Interviewer: The target is a putative pre-16S rRNA nuclease from Bacteroidota: MGRIIAIDYGRKRTGIAATDILQMIANGVATVPSGEVVKYLSDYISREPVDLFVVGLRKQMNNEPSENMKYVEAFVTHLKRTIPSIPVTYYDERFTSVLAHKAMLEGGLKKKKRQDKGLVDEISAVIILQAYLESKKYQL

The starting binder is a nanobody: EVQLVESGGGLVQPGRSLTLSCAASGFISSYNRVGWYRQAPGKQRELVAAIVNDKPHYADSVKGRFTISRDNAKNSIYLQMNSLRPEDTALYYCAARKDSSWKAYWGQGTQVTVSS

Here is the predicted structure of the unmutated complex.
Amino acid sequence: MGRIIAIDYGRKRTGIAATDILQMIANGVATVPSGEVVKYLSDYISREPVDLFVVGLRKQMNNEPSENMKYVEAFVTHLKRTIPSIPVTYYDERFTSVLAHKAMLEGGLKKKKRQDKGLVDEISAVIILQAYLESKKYQL
Amino acid sequence: EVQLVESGGGLVQPGRSLTLSCAASGFISSYNRVGWYRQAPGKQRELVAAIVNDKPHYADSVKGRFTISRDNAKNSIYLQMNSLRPEDTALYYCAARKDSSWKAYWGQGTQVTVSS
């Protein structure tokens, strides 16, 4: 009965997106410092019903962990300890339109405003959430 | 399983009222999450009003002016829009889904234009 939250966790900054309460549309919510994400999410769920956290996960194409992956896993461990009532799932970005959309976003932003990194992070989280919702649409 | 068709849009002056209707071709009573979304030109689609398990919810921008209702006997969902403002100009969509299903259904939309 609540929203789905997508998290694009980075080393310094994290993008956050959420669905509406009908879980039909994804919108950007915030970009926060990565050290403050769990506190931000704790505050968010006190005000908004949330059913699921979706965390973007990117492995190298040879299926070995990237260096960023260890930071994501540590974040998820902290999140599960702090907010155990809400499930967390990974969304694998390697073989989906998310990588293609992120590449096009990065190229487009080079022509626009490279220094609005907060906007890029929120858009990346929206792309993850949209891809997640679409993957569920076709599974059943 | 369900087709949704919106009606009731049009051109109206600020301060006036419109009622939007969403007729369902299947049993709308099977869908415990129903609502109205809108999309203004150049904007993202946003939820306007919803009924989740018989409880209504509204966007802050429409609280006190809009009322969502459903009539299962008429297989329909309604949006009463009062005190319309130019900012309410948008394509309005009806939507429905079940809690346990990822299948969601959209109507094709009805245009509401609020202008002098």
């Amino acid at each position: 009965m609540g929203r789905i939250i997508a998290i694009d966790y980075g080393r310094k900054r994290t993008g956050i997106a959420a669905t509406d309460i009908l879980q039909m549309i994804a919108n950007g919510v915030a970009t926060v410092p990565s050290g403050e994400v769990v506190k931000y999410l704790s505050d968010y769920i006190s005000r908004e019903p949330v059913d699921l956290f979706v965390v973007g996960l990117r492995k190298q194409m040879n299926n070995e962990p990237s260096e960023n992956m260890k930071y994501v896993e540590a974040f998820v461990t902290h999140l599960k300890r702090t907010i155990p009532s809400i499930p967390v799932t990974y969304y694998d970005e390697r073989f989906t339109s998310v990588l293609a959309h992120k590449a096009m976003l990065e190229g487009g932003l080079k022509k626009k405003k490279r220094q609005d990194k907060g906007l890029v992070d929120e858009i990346s989280a929206v792309i993850i959430l949209q891809a997640y919702l679409e993957s569920k649409k076709y599974q059943l | 399983e369900v087709q949704l068709v919106e009606s009731g849009g049009g051109l109206v002056q600020p301060g006036r009222s419109l009622t939007l209707s969403c007729a369902a071709s299947g049993f709308i009573s099977s869908y415990n999450r129903v609502g109205w979304y809108r999309q203004a030109p150049g904007k993202q689609r946003e939820l306007v009003a919803a009924i989740v398990n018989d409880k209504p919810h509204y966007a802050d921008s429409v609280k006190g002016r809009f009322t969502i209702s459903r009539d299962n006997a008429k297989n329909s969902i309604y949006l009463q829009m009062n005190s319309l403002r130019p900012e309410d100009t948008a394509l309005y969509y009806c939507a429905a889904r079940k809690d346990s299903s990822w299948k969601a259904y959209w109507g094709q939309g009805t245009q509401v234009t609020v202008s002098s």

Where do they meet?

Designer: Mainly at the target's loop residues M1, D20 to I25, N27 and G28, with I4 and a helix carrying L133, K136 and K137 nearby; N27 and G28 lie just beyond the loop, in a strand. Numbering is sequential along each chain, not by an antibody scheme. Every structure and binding effect here is computed rather than measured.

Interviewer: Each candidate mutates the reference, the best binder so far. Is R97E favourable for binding?

Designer: No, it is predicted to be highly unfavourable. In CDR3, R97 hydrogen-bonds to the backbone of target L22. Glutamate reverses the charge and cannot donate that bond, which may be why no reliable pose emerges.

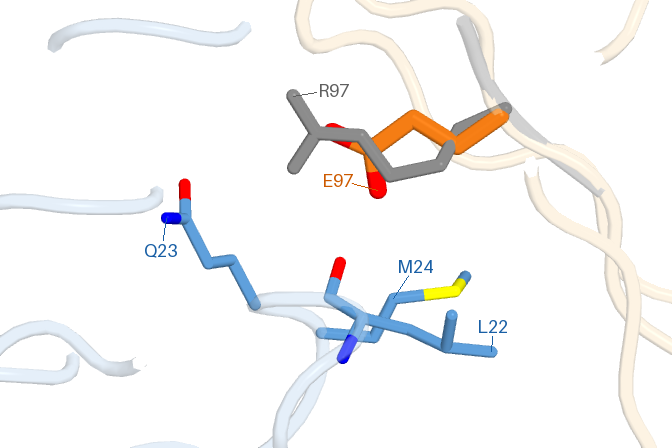
R97E overlaid on the reference pose near target L22, Q23 and M24, with the old side chain gray, the new orange and the target blue. Only one of the repeated predictions is pictured each time, with dashes for its possible hydrogen bonds; the discussion ignores those that don't recur across predictions.

Interviewer: Does R33K damage binding?

Designer: It doesn't; predicted binding improves, making this the reference. In CDR1, arginine touches target M1 and L22 and bonds to the I21 backbone. Lysine keeps only the L22 contact, but binder R97 gains a bond to the target's Q23 backbone, so the slimmer residue may let the loops settle better.

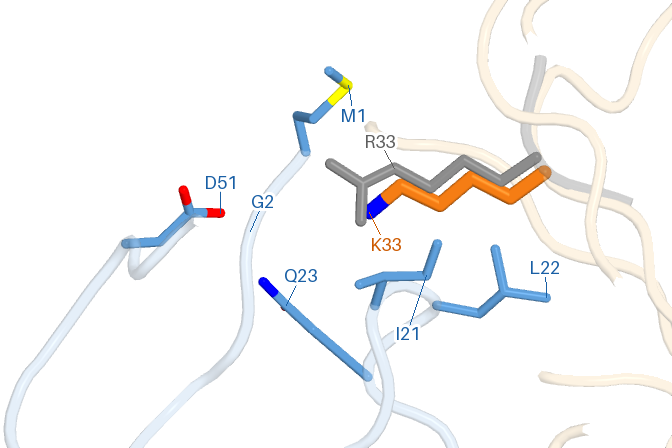
R33K beside target M1, I21, L22 and Q23.

Interviewer: How do K33F, R97S and W102L affect the favourability of binding?

Designer: It falls sharply in the prediction, leaving no trustworthy pose. Serine is probably too short for R97's backbone bonds, and leucine offers less surface than CDR3's W102, which rests on target I4 and K136. The three effects cannot be separated.

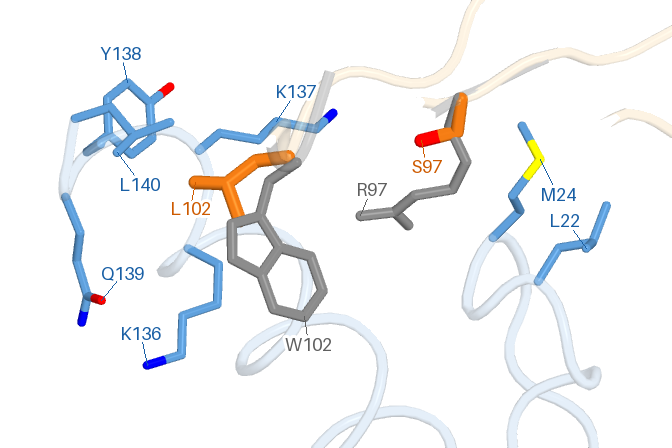
W102L and R97S overlaid on the reference pose near target L22, M24 and K136.

Interviewer: Should I worry about A96Y, R97N and W102Q?

Designer: Yes, binding is predicted to worsen. N97 keeps the bond to target L22 and the packing on M24 but loses the Q23 bond. Q102 leaves target I4 and only grazes K136, while binder position 96 stays marginal. Losing the broad tryptophan ring plausibly contributes.

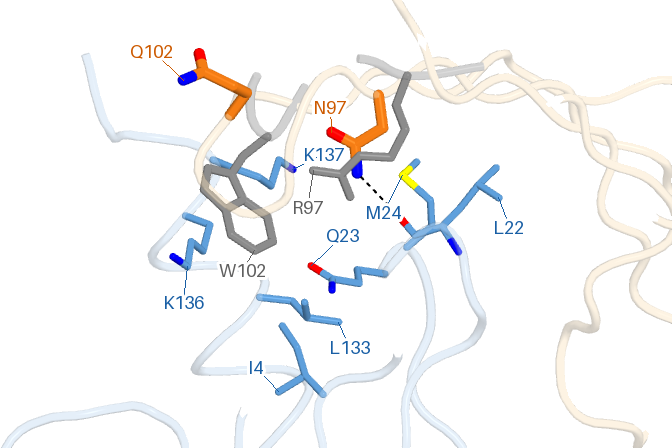
W102Q and R97N with target I4, L22, Q23, M24 and K136.

Interviewer: Are G35D, A95F and A104F a help, a hindrance or neither?

Designer: A major predicted hindrance, with no dependable pose. Both CDR3 alanines sit against target M24, and CDR1's G35 skims target L22. There may be too little room for two rings and a charge.

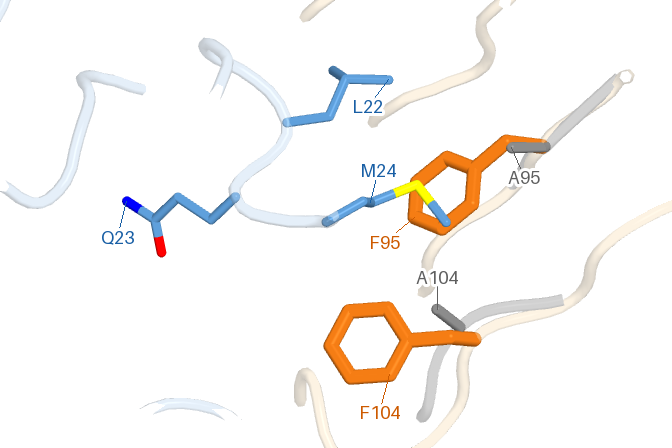
A104F and A95F overlaid on the reference pose near target L22, Q23 and M24.

Interviewer: Is combining K33F, V52Y and Y105T favourable?

Designer: It is predicted to be neutral, so the reference stays. F33 adds target M24, Y52 in CDR2 adds target L22, and position 105 loses its faint touch on M24. Contacts also shift in the binder's framework, where Y37 and L47 lose some packing, perhaps cancelling the gains.

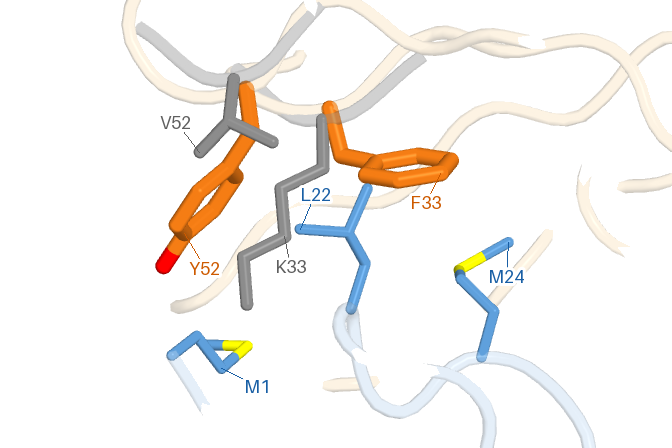
K33F and V52Y near target M1, L22 and M24, with the old binder overlaid on the new pose.

Interviewer: Does V52I damage binding?

Designer: It doesn't; modelled binding is stable. Isoleucine keeps valine's contact with target M1 and also reaches I21 and L22. That extra hydrophobic contact brings no clear benefit, and valine stays.

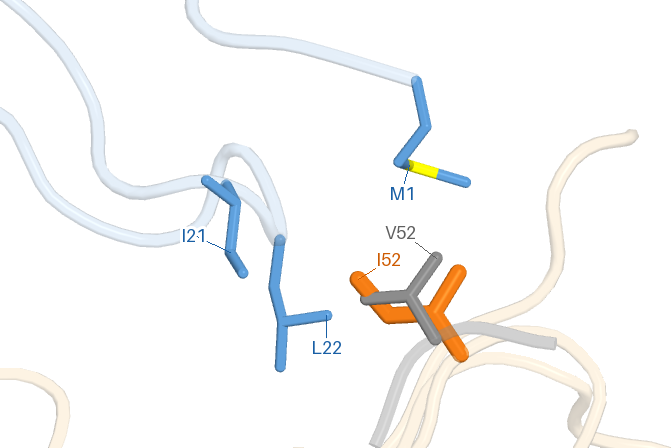
V52I with target M1, I21 and L22.

Interviewer: What does A50V do to the favourability of binding?

Designer: It goes down steeply in the prediction. This CDR2 alanine lies against target L22. Valine adds I21, but binder L47 loses target I21 and binder V52 loses target M1. The branched side chain seems to wedge its neighbours away.

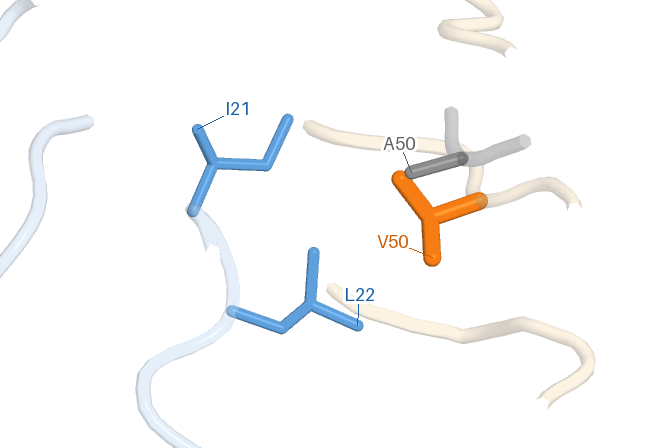
A50V with target I21 and L22.

Interviewer: Could A104G wreck binding?

Designer: No, it is expected to enhance it, and becomes the reference. Glycine gives up most of alanine's contact with target M24, and binder R97 loses its Q23 bond, but binder W102 gains target K137. A more flexible CDR3 may seat the tryptophan better against the helix.

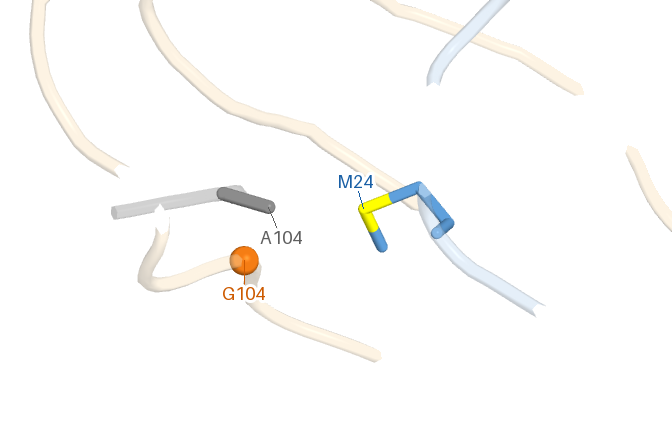
A104G beside target M24.

Interviewer: What is your verdict on R97K?

Designer: Neither help nor hindrance, as modelled, so arginine stays. Lysine preserves the target L22 bond and M24 packing and adds a bond to the Q23 backbone. Another long, positive hydrogen-bond donor apparently does the same job.

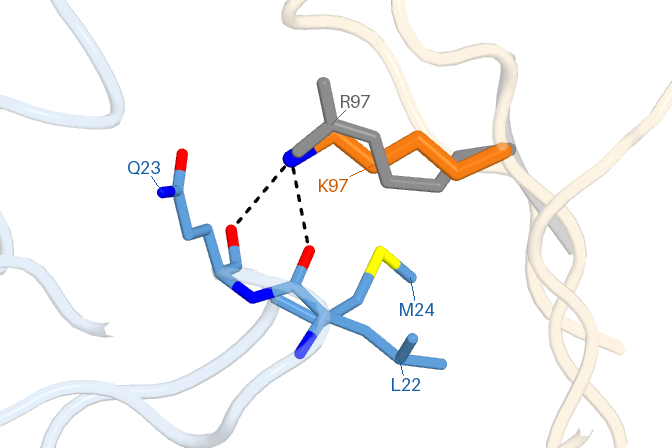
R97K with target L22, Q23 and M24.

Interviewer: Is V34A a favourable change?

Designer: It is neutral in the prediction and is not kept. Either CDR1 residue only brushes target L22. Binder R97 regains its bond to target Q23, without evident benefit.

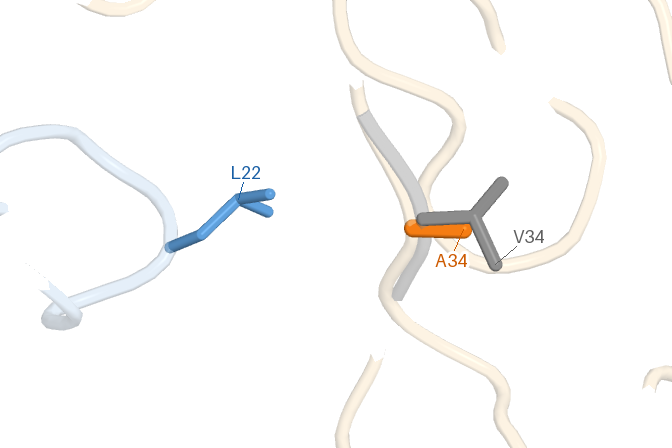
V34A beside target L22.

Interviewer: Do G35N, R97L and Y105R damage binding?

Designer: They do; predicted binding suffers badly, and no pose is convincing. Leucine's side chain cannot make R97's bond to target L22, and N35 may crowd that same residue. Binder Y105 has little contact to lose, though no single mutation can be blamed.

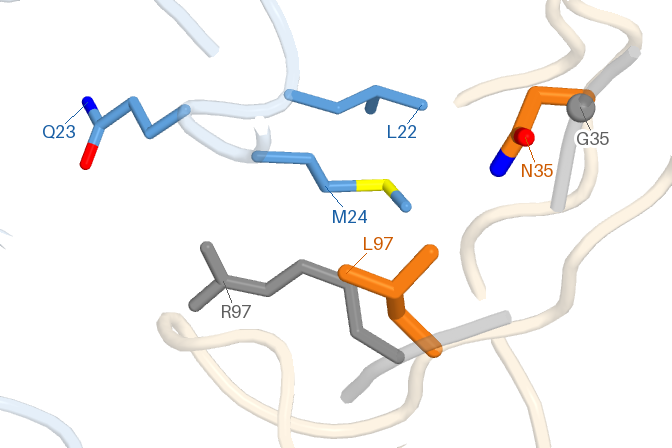
R97L and G35N with target L22, Q23 and M24.

Interviewer: How does H57Y affect the favourability of binding?

Designer: It is essentially unaffected in the model, so histidine stays. In CDR2, H57 touches target M1 and I21, while tyrosine keeps only I21. That particular M1 contact looks dispensable.

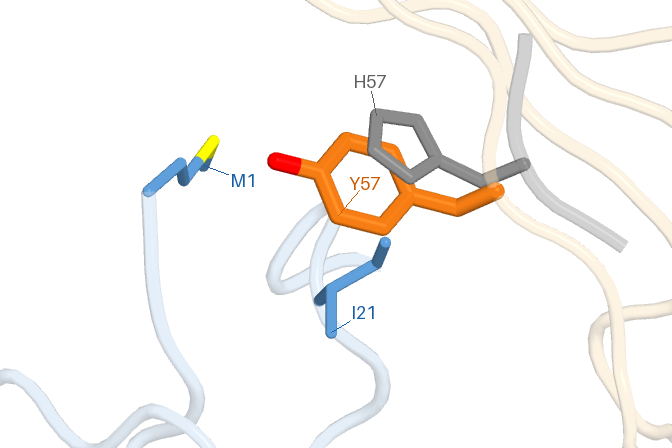
H57Y with target M1 and I21.

Interviewer: Should K33L, V52D and Y105L worry me?

Designer: No, together they are predicted to enhance binding, and become the reference. L33 keeps target L22 and adds M1, a hydrophobic pair suited to leucine. D52 retains valine's packing on target M1 and adds a hydrogen bond to its backbone. Position 105 still only grazes target M24. Either new contact could matter, but neither is isolated.

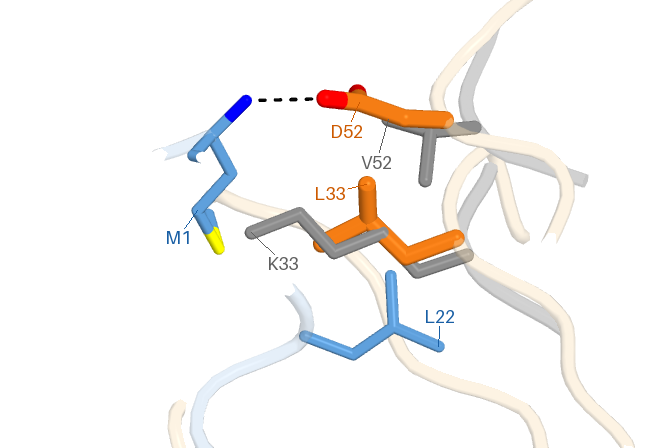
K33L and V52D with target M1 and L22.

Interviewer: Do L33M, A95I and R97T help, hinder or neither?

Designer: They hinder greatly, by the prediction. M33 and I95 keep their predecessors' contacts, but T97 loses hold of target L22 and M24. Binder W102 also slips off target I4 and L133, and binder D52 stops packing on M1. Threonine's short reach is a likely cause, possibly alongside extra bulk at 95.

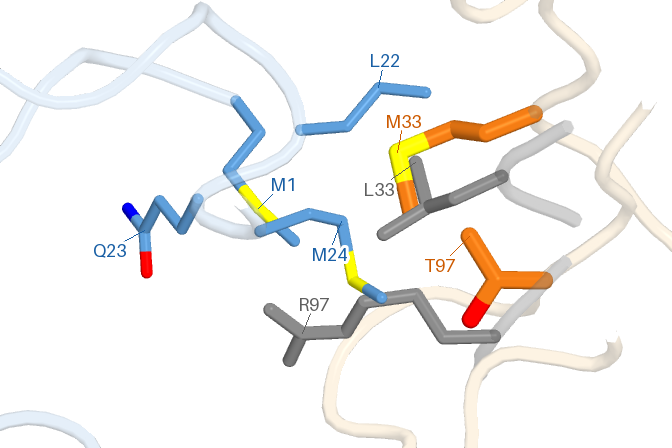
L33M and R97T with target M1, L22, Q23 and M24.

Interviewer: Is V34F favourable?

Designer: No, it is computed to be unfavourable. Like valine, phenylalanine hardly meets target L22, yet binder D52 loses its packing on target M1. Since alanine is tolerated here, the ring may disturb the nanobody's own packing.

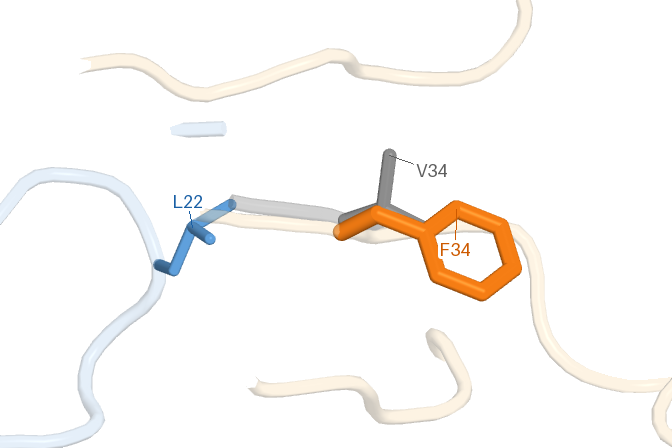
V34F beside target L22.

Interviewer: Which candidate is best overall?

Designer: The one carrying R33L, V52D, A104G and Y105L relative to the start. It is predicted to bind far better, with a confidently modelled interface: EVQLVESGGGLVQPGRSLTLSCAASGFISSYNLVGWYRQAPGKQRELVAAIDNDKPHYADSVKGRFTISRDNAKNSIYLQMNSLRPEDTALYYCAARKDSSWKGLWGQGTQVTVSS

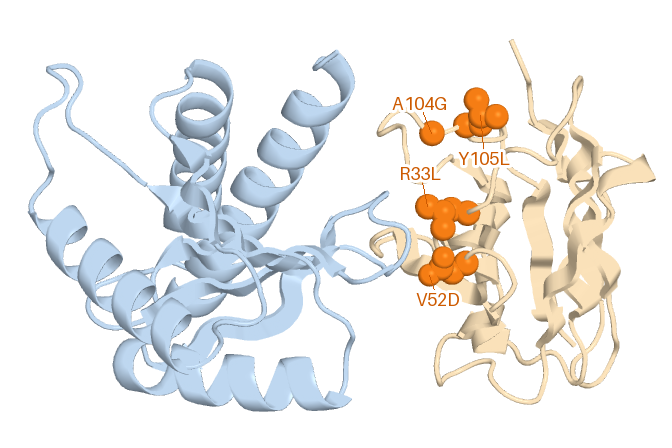
The final complex, with the target pale blue, the binder pale orange and side chains that differ from the start as orange spheres.

Interviewer: What does this target want from a binder?

Designer: The predictions favour a close hydrophobic fit around target I21, L22, M24 and I25, secured by hydrogen bonds. The binder's framework Y37, R45, L47 and W106 supply much of the packing, with Y37 bonding to target D20 and Q44 to target N27, though no candidate varies them.

In the binder's loops, they favour arginine or lysine at 97 to reach the target backbone, tryptophan at 102 against the helix, and glycine at 104. Leucine at 33 and aspartate at 52 suit target M1, as part of a set with L105.

They argue against enlarging binder A50, placing a ring at 34 or making 97 acidic. Combined mutations also suggest keeping 35 and 95 small and avoiding short or nonpolar residues at 97. Extra contacts alone do not ensure better predicted binding, especially when they cost neighbouring residues theirs.